The target was a DUF2158 domain-containing protein from Pseudomonadota.

Target sequence: MEFKPGDVVRLKSGGPAMTVESVGDHYMTGETGVTCVWFEKVGNKSNNKRERFSPVVLEHFKPGIGAISVRR

Starting antibody Fv, numbered sequentially along each chain: VH: QVQLQQSGPRLVRPSQTLSLTCAISGDSVSSRSMAWSWIRQSPSRGLEWLGHTMYKGSWNNDYAVSVKSRITVNPDTSRNQFTLQLNSVTPEDTALYYCARYHGIKLSYDIWGQGTLVTVSS VL: QSALTQPASVSGSPGQSITISCTGTSSNIGSSDYVSWYQQHPDKAPKVLLYEVDFQASGVSSRFSGSKSGNTASLTISGLQAEDQADYHCSSRAGKNTEVFGGGTKLTVL

All structures and binding outcomes here were computed, not measured.

## Step 1: light-chain G95H

G95H added a ring side chain at light-chain Gly95, a CDR-L3 residue that grazed target Tyr27. The variant ranked level with the starting design, which remained the incumbent. The histidine found no lasting partner, and light-chain Glu99 lost its contact with target Met28.

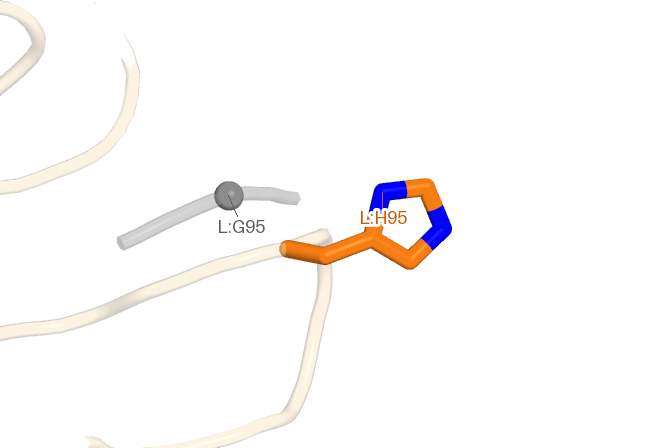
Light-chain G95H, with the old side chain gray and the new one orange; target residues, blue in the close-ups, are too distant to appear here. Here and below, any dashes link polar atoms that lie close in one sampled model; the discussion ignores those that don't recur across predictions.

## Step 2: light-chain Y51H

Light-chain Tyr51, a framework residue brushing target Glu51 and Arg52, became histidine. The change was predicted to be tolerated but was not kept. Histidine made no consistent target contact, and light-chain Glu99 lost its hydrogen bond to target Tyr27. The tyrosine apparently had contributed little.

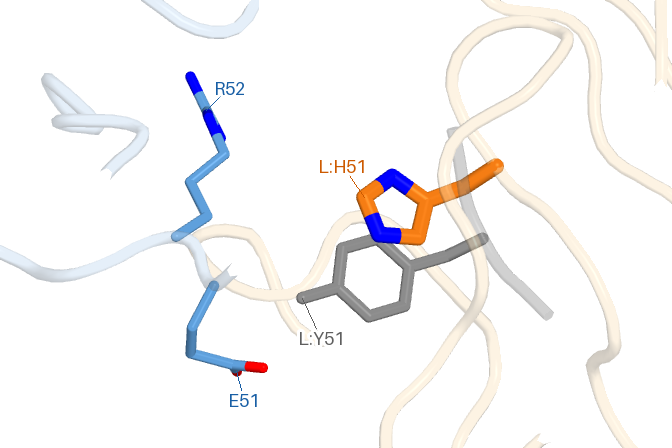
Light-chain Y51H beside target Glu51 and Arg52.

## Step 3: heavy-chain S33Y and light-chain Y34Q

This step replaced heavy-chain Ser33 in CDR-H1, which hydrogen-bonded to target Glu31, and light-chain Tyr34 in CDR-L1, which hydrogen-bonded to the target's Asp25 backbone and lay against His26 and Tyr27. The pair ranked worse and was dropped. Its binding geometry was uncertain, so crowding at position 33 and lost aromatic packing at position 34 were both possible causes.

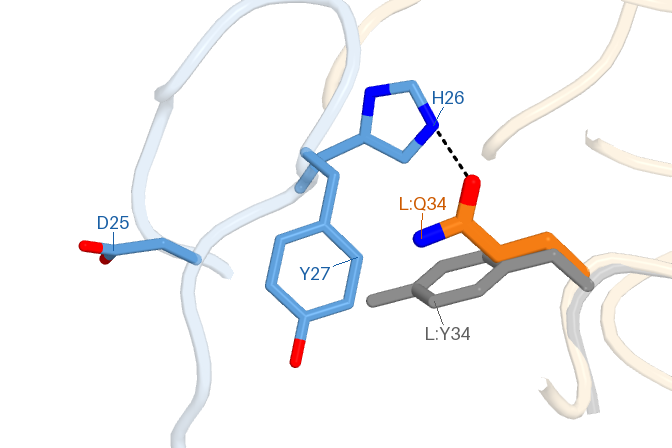
Light-chain Y34Q with target Asp25, His26 and Tyr27.

## Step 4: heavy-chain I105D and L107T

Two hydrophobic CDR-H3 residues turned polar. Heavy-chain Ile105 had rested on target Arg52 and Phe53, with a backbone hydrogen bond to Arg52, while heavy-chain Leu107 touched target His26 and Arg52. Together the changes were predicted to impair binding, and the incumbent stood. No reliable complex emerged, though losing nonpolar surface was a plausible cost.

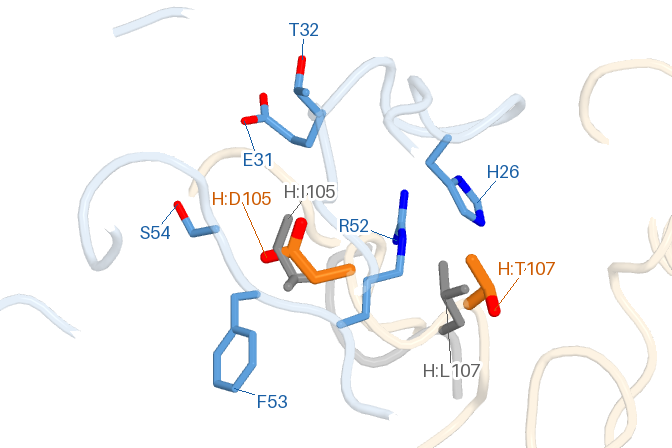
Heavy-chain I105D and L107T, overlaid on the incumbent's pose, near target His26, Glu31, Arg52 and Phe53.

## Step 5: heavy-chain M54I

In CDR-H2, M54I replaced the heavy-chain methionine lying against target Met28 and Thr29. The result was a predicted loss, so methionine stayed. The new contacts were unclear, but a shorter, branched isoleucine may have been unable to follow the surface as a flexible methionine could.

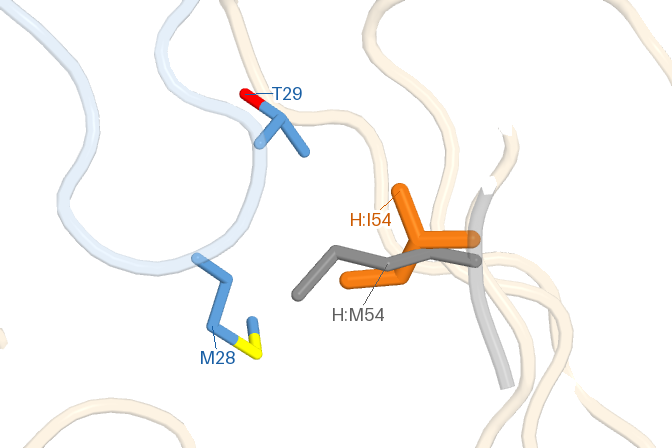
Heavy-chain M54I next to target Met28 and Thr29.

## Step 6: heavy-chain I105E

Heavy-chain Ile105, the partner of target Arg52 and Phe53, now became glutamate. This ranked worse and was discarded. An acid near arginine might look attractive, but the model was too uncertain to show any pairing. Both acids tried here removed hydrophobic surface and may have been repelled by nearby target Glu31.

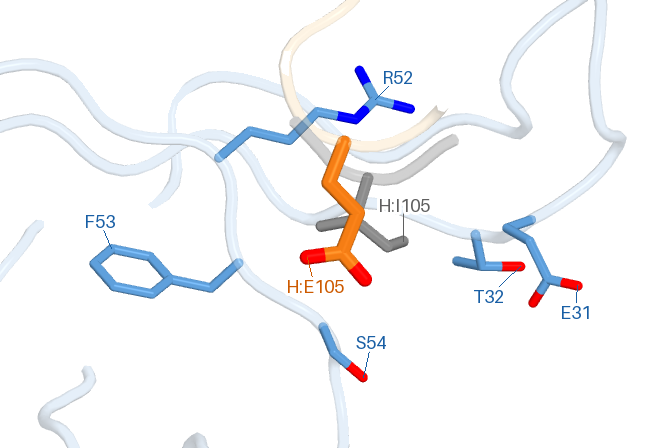
Heavy-chain I105E among target Glu31, Arg52 and Phe53.

## Step 7: heavy-chain K56Y

K56Y put an aromatic ring in place of heavy-chain Lys56, which leaned on target Thr29 from CDR-H2. It was predicted to be damaging, and lysine was retained. The variant could not be placed reliably; perhaps the rigid ring fitted the target loop less well than a slender lysine.

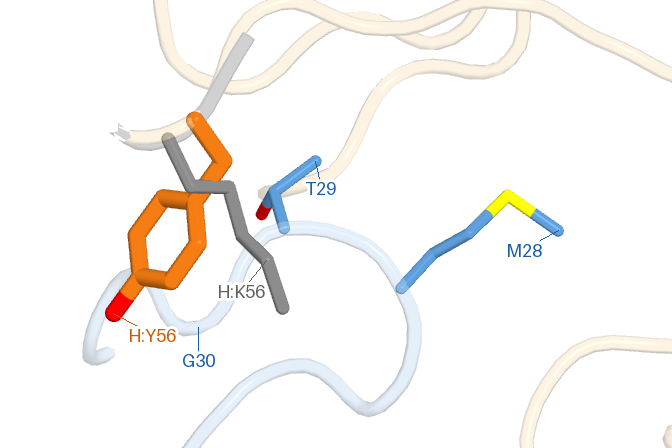
Heavy-chain K56Y by target Met28, Thr29 and Gly30.

## Step 8: heavy-chain L107G and light-chain T98D

L107G removed the heavy-chain leucine touching target His26 and Arg52, while T98D put an acid at light-chain Thr98 in CDR-L3, on the fringe of target Tyr27. The ranking hardly moved, and neither change was adopted. The leucine may have been dispensable, although the paired change and an uncertain structure limited that inference.

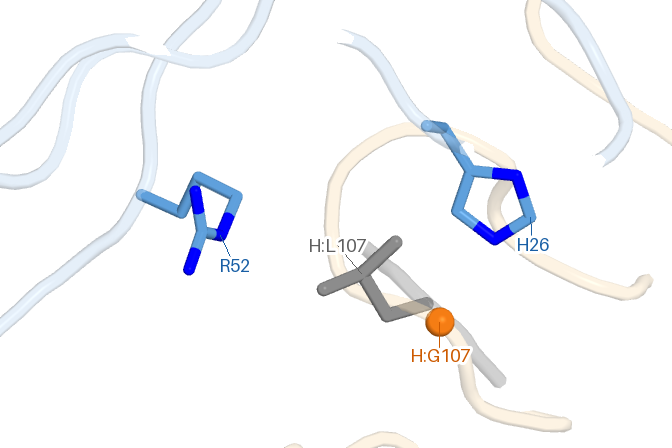
Heavy-chain L107G with target His26 and Arg52.

## Step 9: light-chain E52W

Light-chain Glu52 in CDR-L2, then only in marginal contact with target Arg52, became tryptophan. A predicted loss left the incumbent in place. No trustworthy geometry was available, but the change likely traded a helpful negative charge near the arginine for awkward bulk.

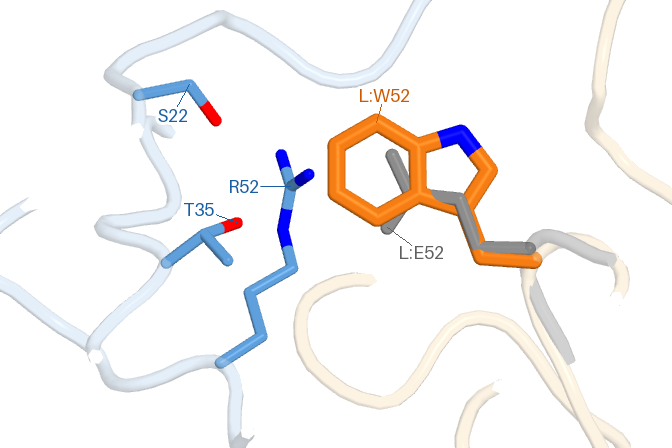
Light-chain E52W near target Ser22, Thr35 and Arg52.

## Step 10: heavy-chain G104Q

G104Q gave a side chain to heavy-chain Gly104, which skimmed target His26 and Thr29 from CDR-H3. The variant ranked worse and was set aside. Its contacts were unresolved. The loop may have needed glycine's small size or backbone freedom.

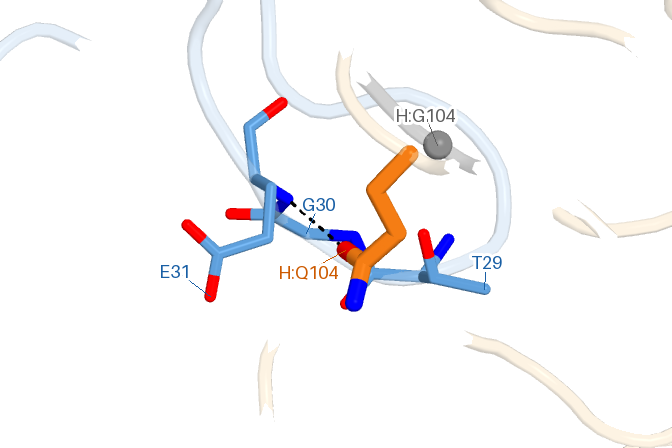
Heavy-chain G104Q beside target Thr29, Gly30 and Glu31.

## Step 11: heavy-chain S33G and light-chain Y51N

Heavy-chain Ser33, hydrogen-bonded to target Glu31, became glycine, and light-chain Tyr51, loosely touching target Glu51 and Arg52, became asparagine. The pair brought a large predicted gain and became the incumbent.

Gly33 only grazed target Thr29 and Glu31, but Asn51 hydrogen-bonded to target Arg52. Elsewhere in the light chain, Phe55 reached target Arg52, Arg93 shifted from target Tyr27 to Met28, and Gly95 gained a backbone hydrogen bond to Tyr27. Light-chain Asp54 lost its salt bridge to target Arg50, and light-chain Glu99 its hydrogen bond to Tyr27. Better engagement of Arg52 was a plausible reason, though this step could not separate the two changes.

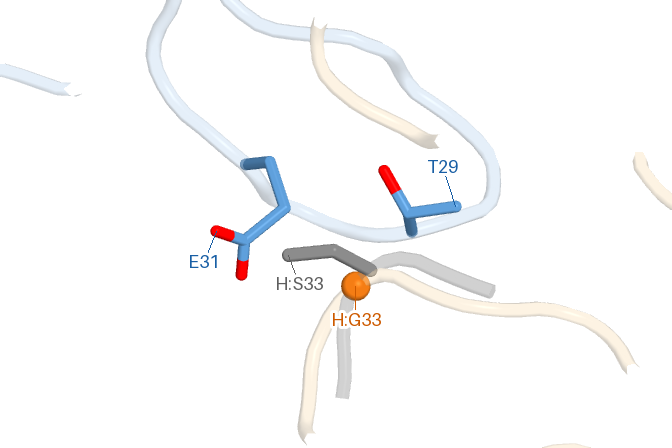
Heavy-chain S33G with target Thr29 and Glu31.

## Step 12: light-chain R93K

Light-chain Arg93 in CDR-L3, now resting on target Met28, was swapped for lysine. This was predicted to improve binding and was carried forward. Lys93 lay against target Tyr27, while light-chain Gly95 and Lys96 lost their contacts with that residue. Lysine kept the charge, and its smaller tip may have fitted better beside the ring.

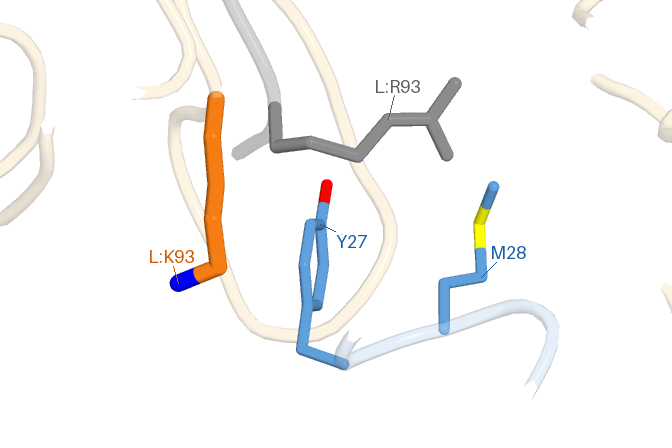
Light-chain R93K by target Tyr27 and Met28.

## Step 13: light-chain F55H

F55H altered light-chain Phe55, whose ring spread from CDR-L2 across target Thr35, Arg50, Glu51 and Arg52. The variant ranked far worse and was rejected. Histidine held only Arg50, albeit with a hydrogen bond, and heavy-chain Ile105 lost touch with target Glu31. Light-chain Tyr34 regained its bond to the target's Asp25 backbone, but these polar contacts apparently could not replace broad packing across the strands.

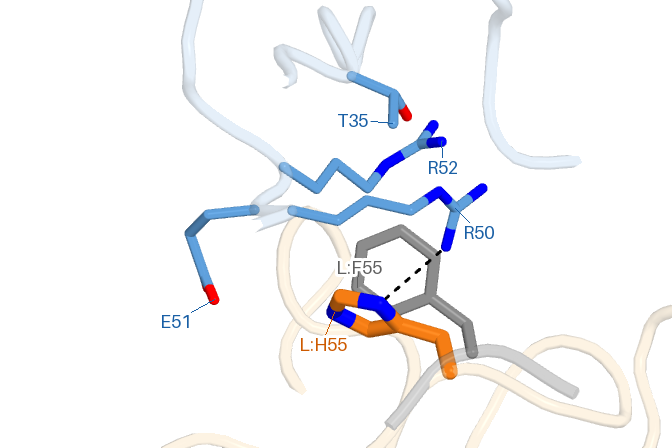
Light-chain F55H against target Thr35, Arg50, Glu51 and Arg52.

## Step 14: heavy-chain M54N

Asparagine took the place of heavy-chain Met54, still against target Met28 and Thr29. The predicted loss was large, and the incumbent held. Asn54 scarcely reached either residue. Target Met28 gained a contact with heavy-chain Trp49 but lost light-chain Asn97 and its backbone hydrogen bond from heavy-chain Lys56. Together with M54I, this suggested a need for both length and nonpolar character.

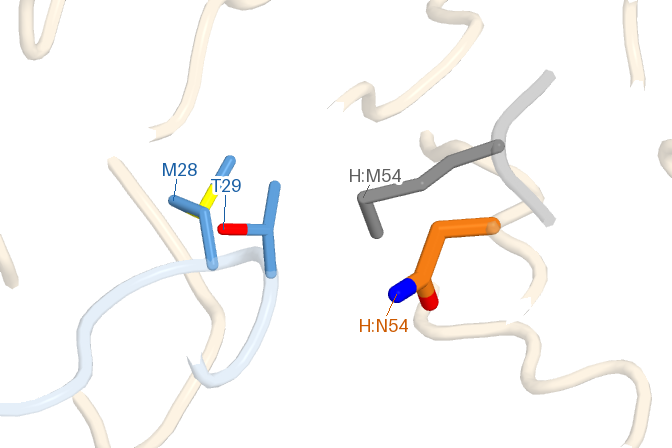
Heavy-chain M54N near target Met28 and Thr29.

## Step 15: heavy-chain A35V

A35V enlarged heavy-chain Ala35, a CDR-H1 residue just within reach of target Met28. It ranked better and joined the incumbent. Valine packed against Met28, while heavy-chain Tyr102 gave up its own contact there. The added methyl groups probably filled spare room beside the methionine.

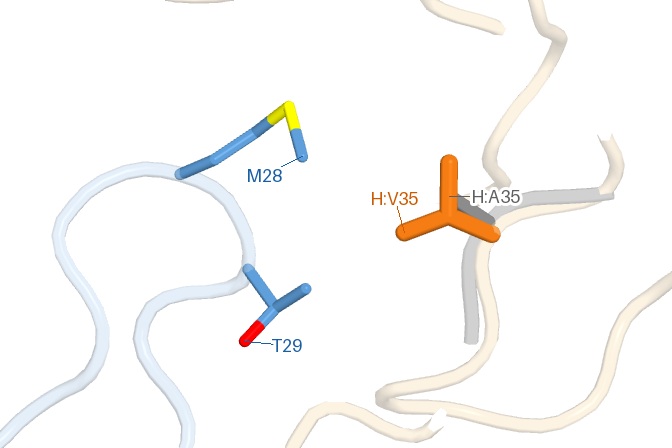
Heavy-chain A35V beside target Met28 and Thr29.

## Step 16: heavy-chain L107Q

Heavy-chain Leu107, lying against target His26 and Arg52, became glutamine. Predicted binding was essentially unchanged, so leucine stayed. Glutamine kept both contacts. Heavy-chain Tyr102 replaced heavy-chain His52 against target Met28, and light-chain Tyr34 lost target His26. As in step 8, position 107 seemed permissive.

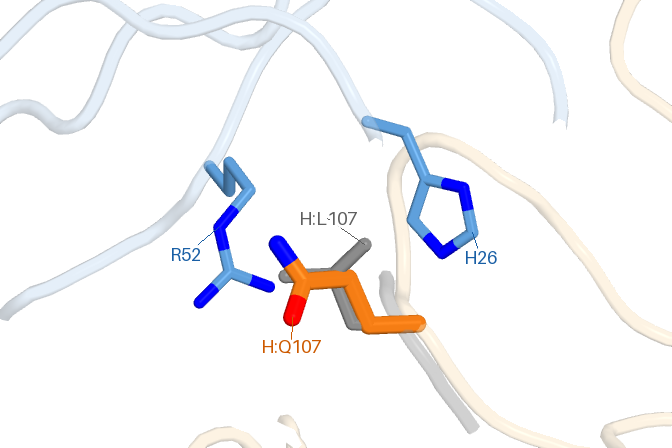
Heavy-chain L107Q with target His26 and Arg52.

## Step 17: light-chain N51Y

N51Y restored the original tyrosine at light-chain Asn51, which hydrogen-bonded to target Arg52. It was predicted to impair binding severely and was not kept. Tyrosine bonded to the arginine's backbone, while light-chain Glu52 lost its salt bridge to Arg52 and light-chain Phe55 lost its packing there. The compact asparagine likely let its neighbours close around the arginine, supporting a role for Y51N in step 11.

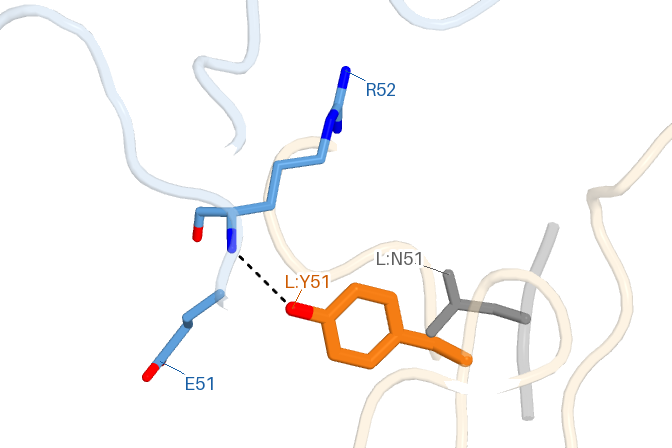
Light-chain N51Y next to target Glu51 and Arg52.

## What the predictions favored

The best design carried heavy-chain S33G and A35V with light-chain Y51N and R93K. It ranked far better than the start, and its interface was modelled with moderate confidence.

Final sequence: VH: QVQLQQSGPRLVRPSQTLSLTCAISGDSVSSRGMVWSWIRQSPSRGLEWLGHTMYKGSWNNDYAVSVKSRITVNPDTSRNQFTLQLNSVTPEDTALYYCARYHGIKLSYDIWGQGTLVTVSS VL: QSALTQPASVSGSPGQSITISCTGTSSNIGSSDYVSWYQQHPDKAPKVLLNEVDFQASGVSSRFSGSKSGNTASLTISGLQAEDQADYHCSSKAGKNTEVFGGGTKLTVL

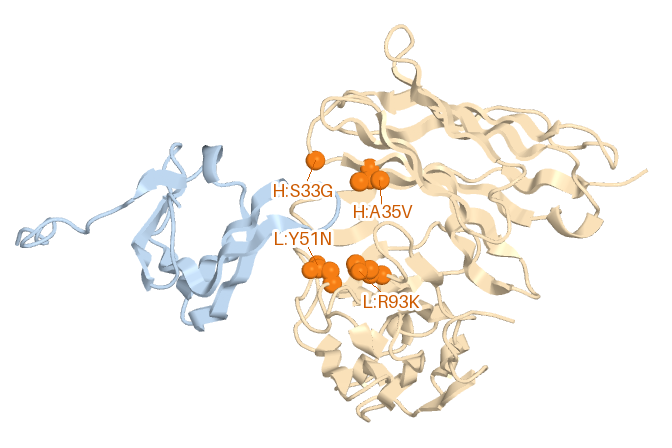
The final complex, with the target pale blue, the binder pale orange and side chains that differ from the start as orange spheres.

Around target Arg52, the predictions favored a compact hydrogen-bonding asparagine at light-chain 51, an acid at light-chain 52, a broad nonpolar ring at light-chain 55 and a hydrophobic side chain at heavy-chain 105. Along the target's His26 to Thr29 stretch, they favored heavy-chain Val35 and the long, flexible Met54 against target Met28, heavy-chain Lys56 at that residue's backbone, and light-chain Lys93 against target Tyr27. Heavy-chain Tyr102 and light-chain Tyr34 supplied aromatic packing on target His26. Heavy-chain 107 was forgiving, and heavy-chain Gly33 was never tested alone.

In the heavy chain, the predictions argued against acids at 105, shorter side chains at 54, tyrosine at 56 and glutamine in place of Gly104. In the light chain, they disfavored bulky aromatics at 51 or 52 and a smaller, polar ring at 55.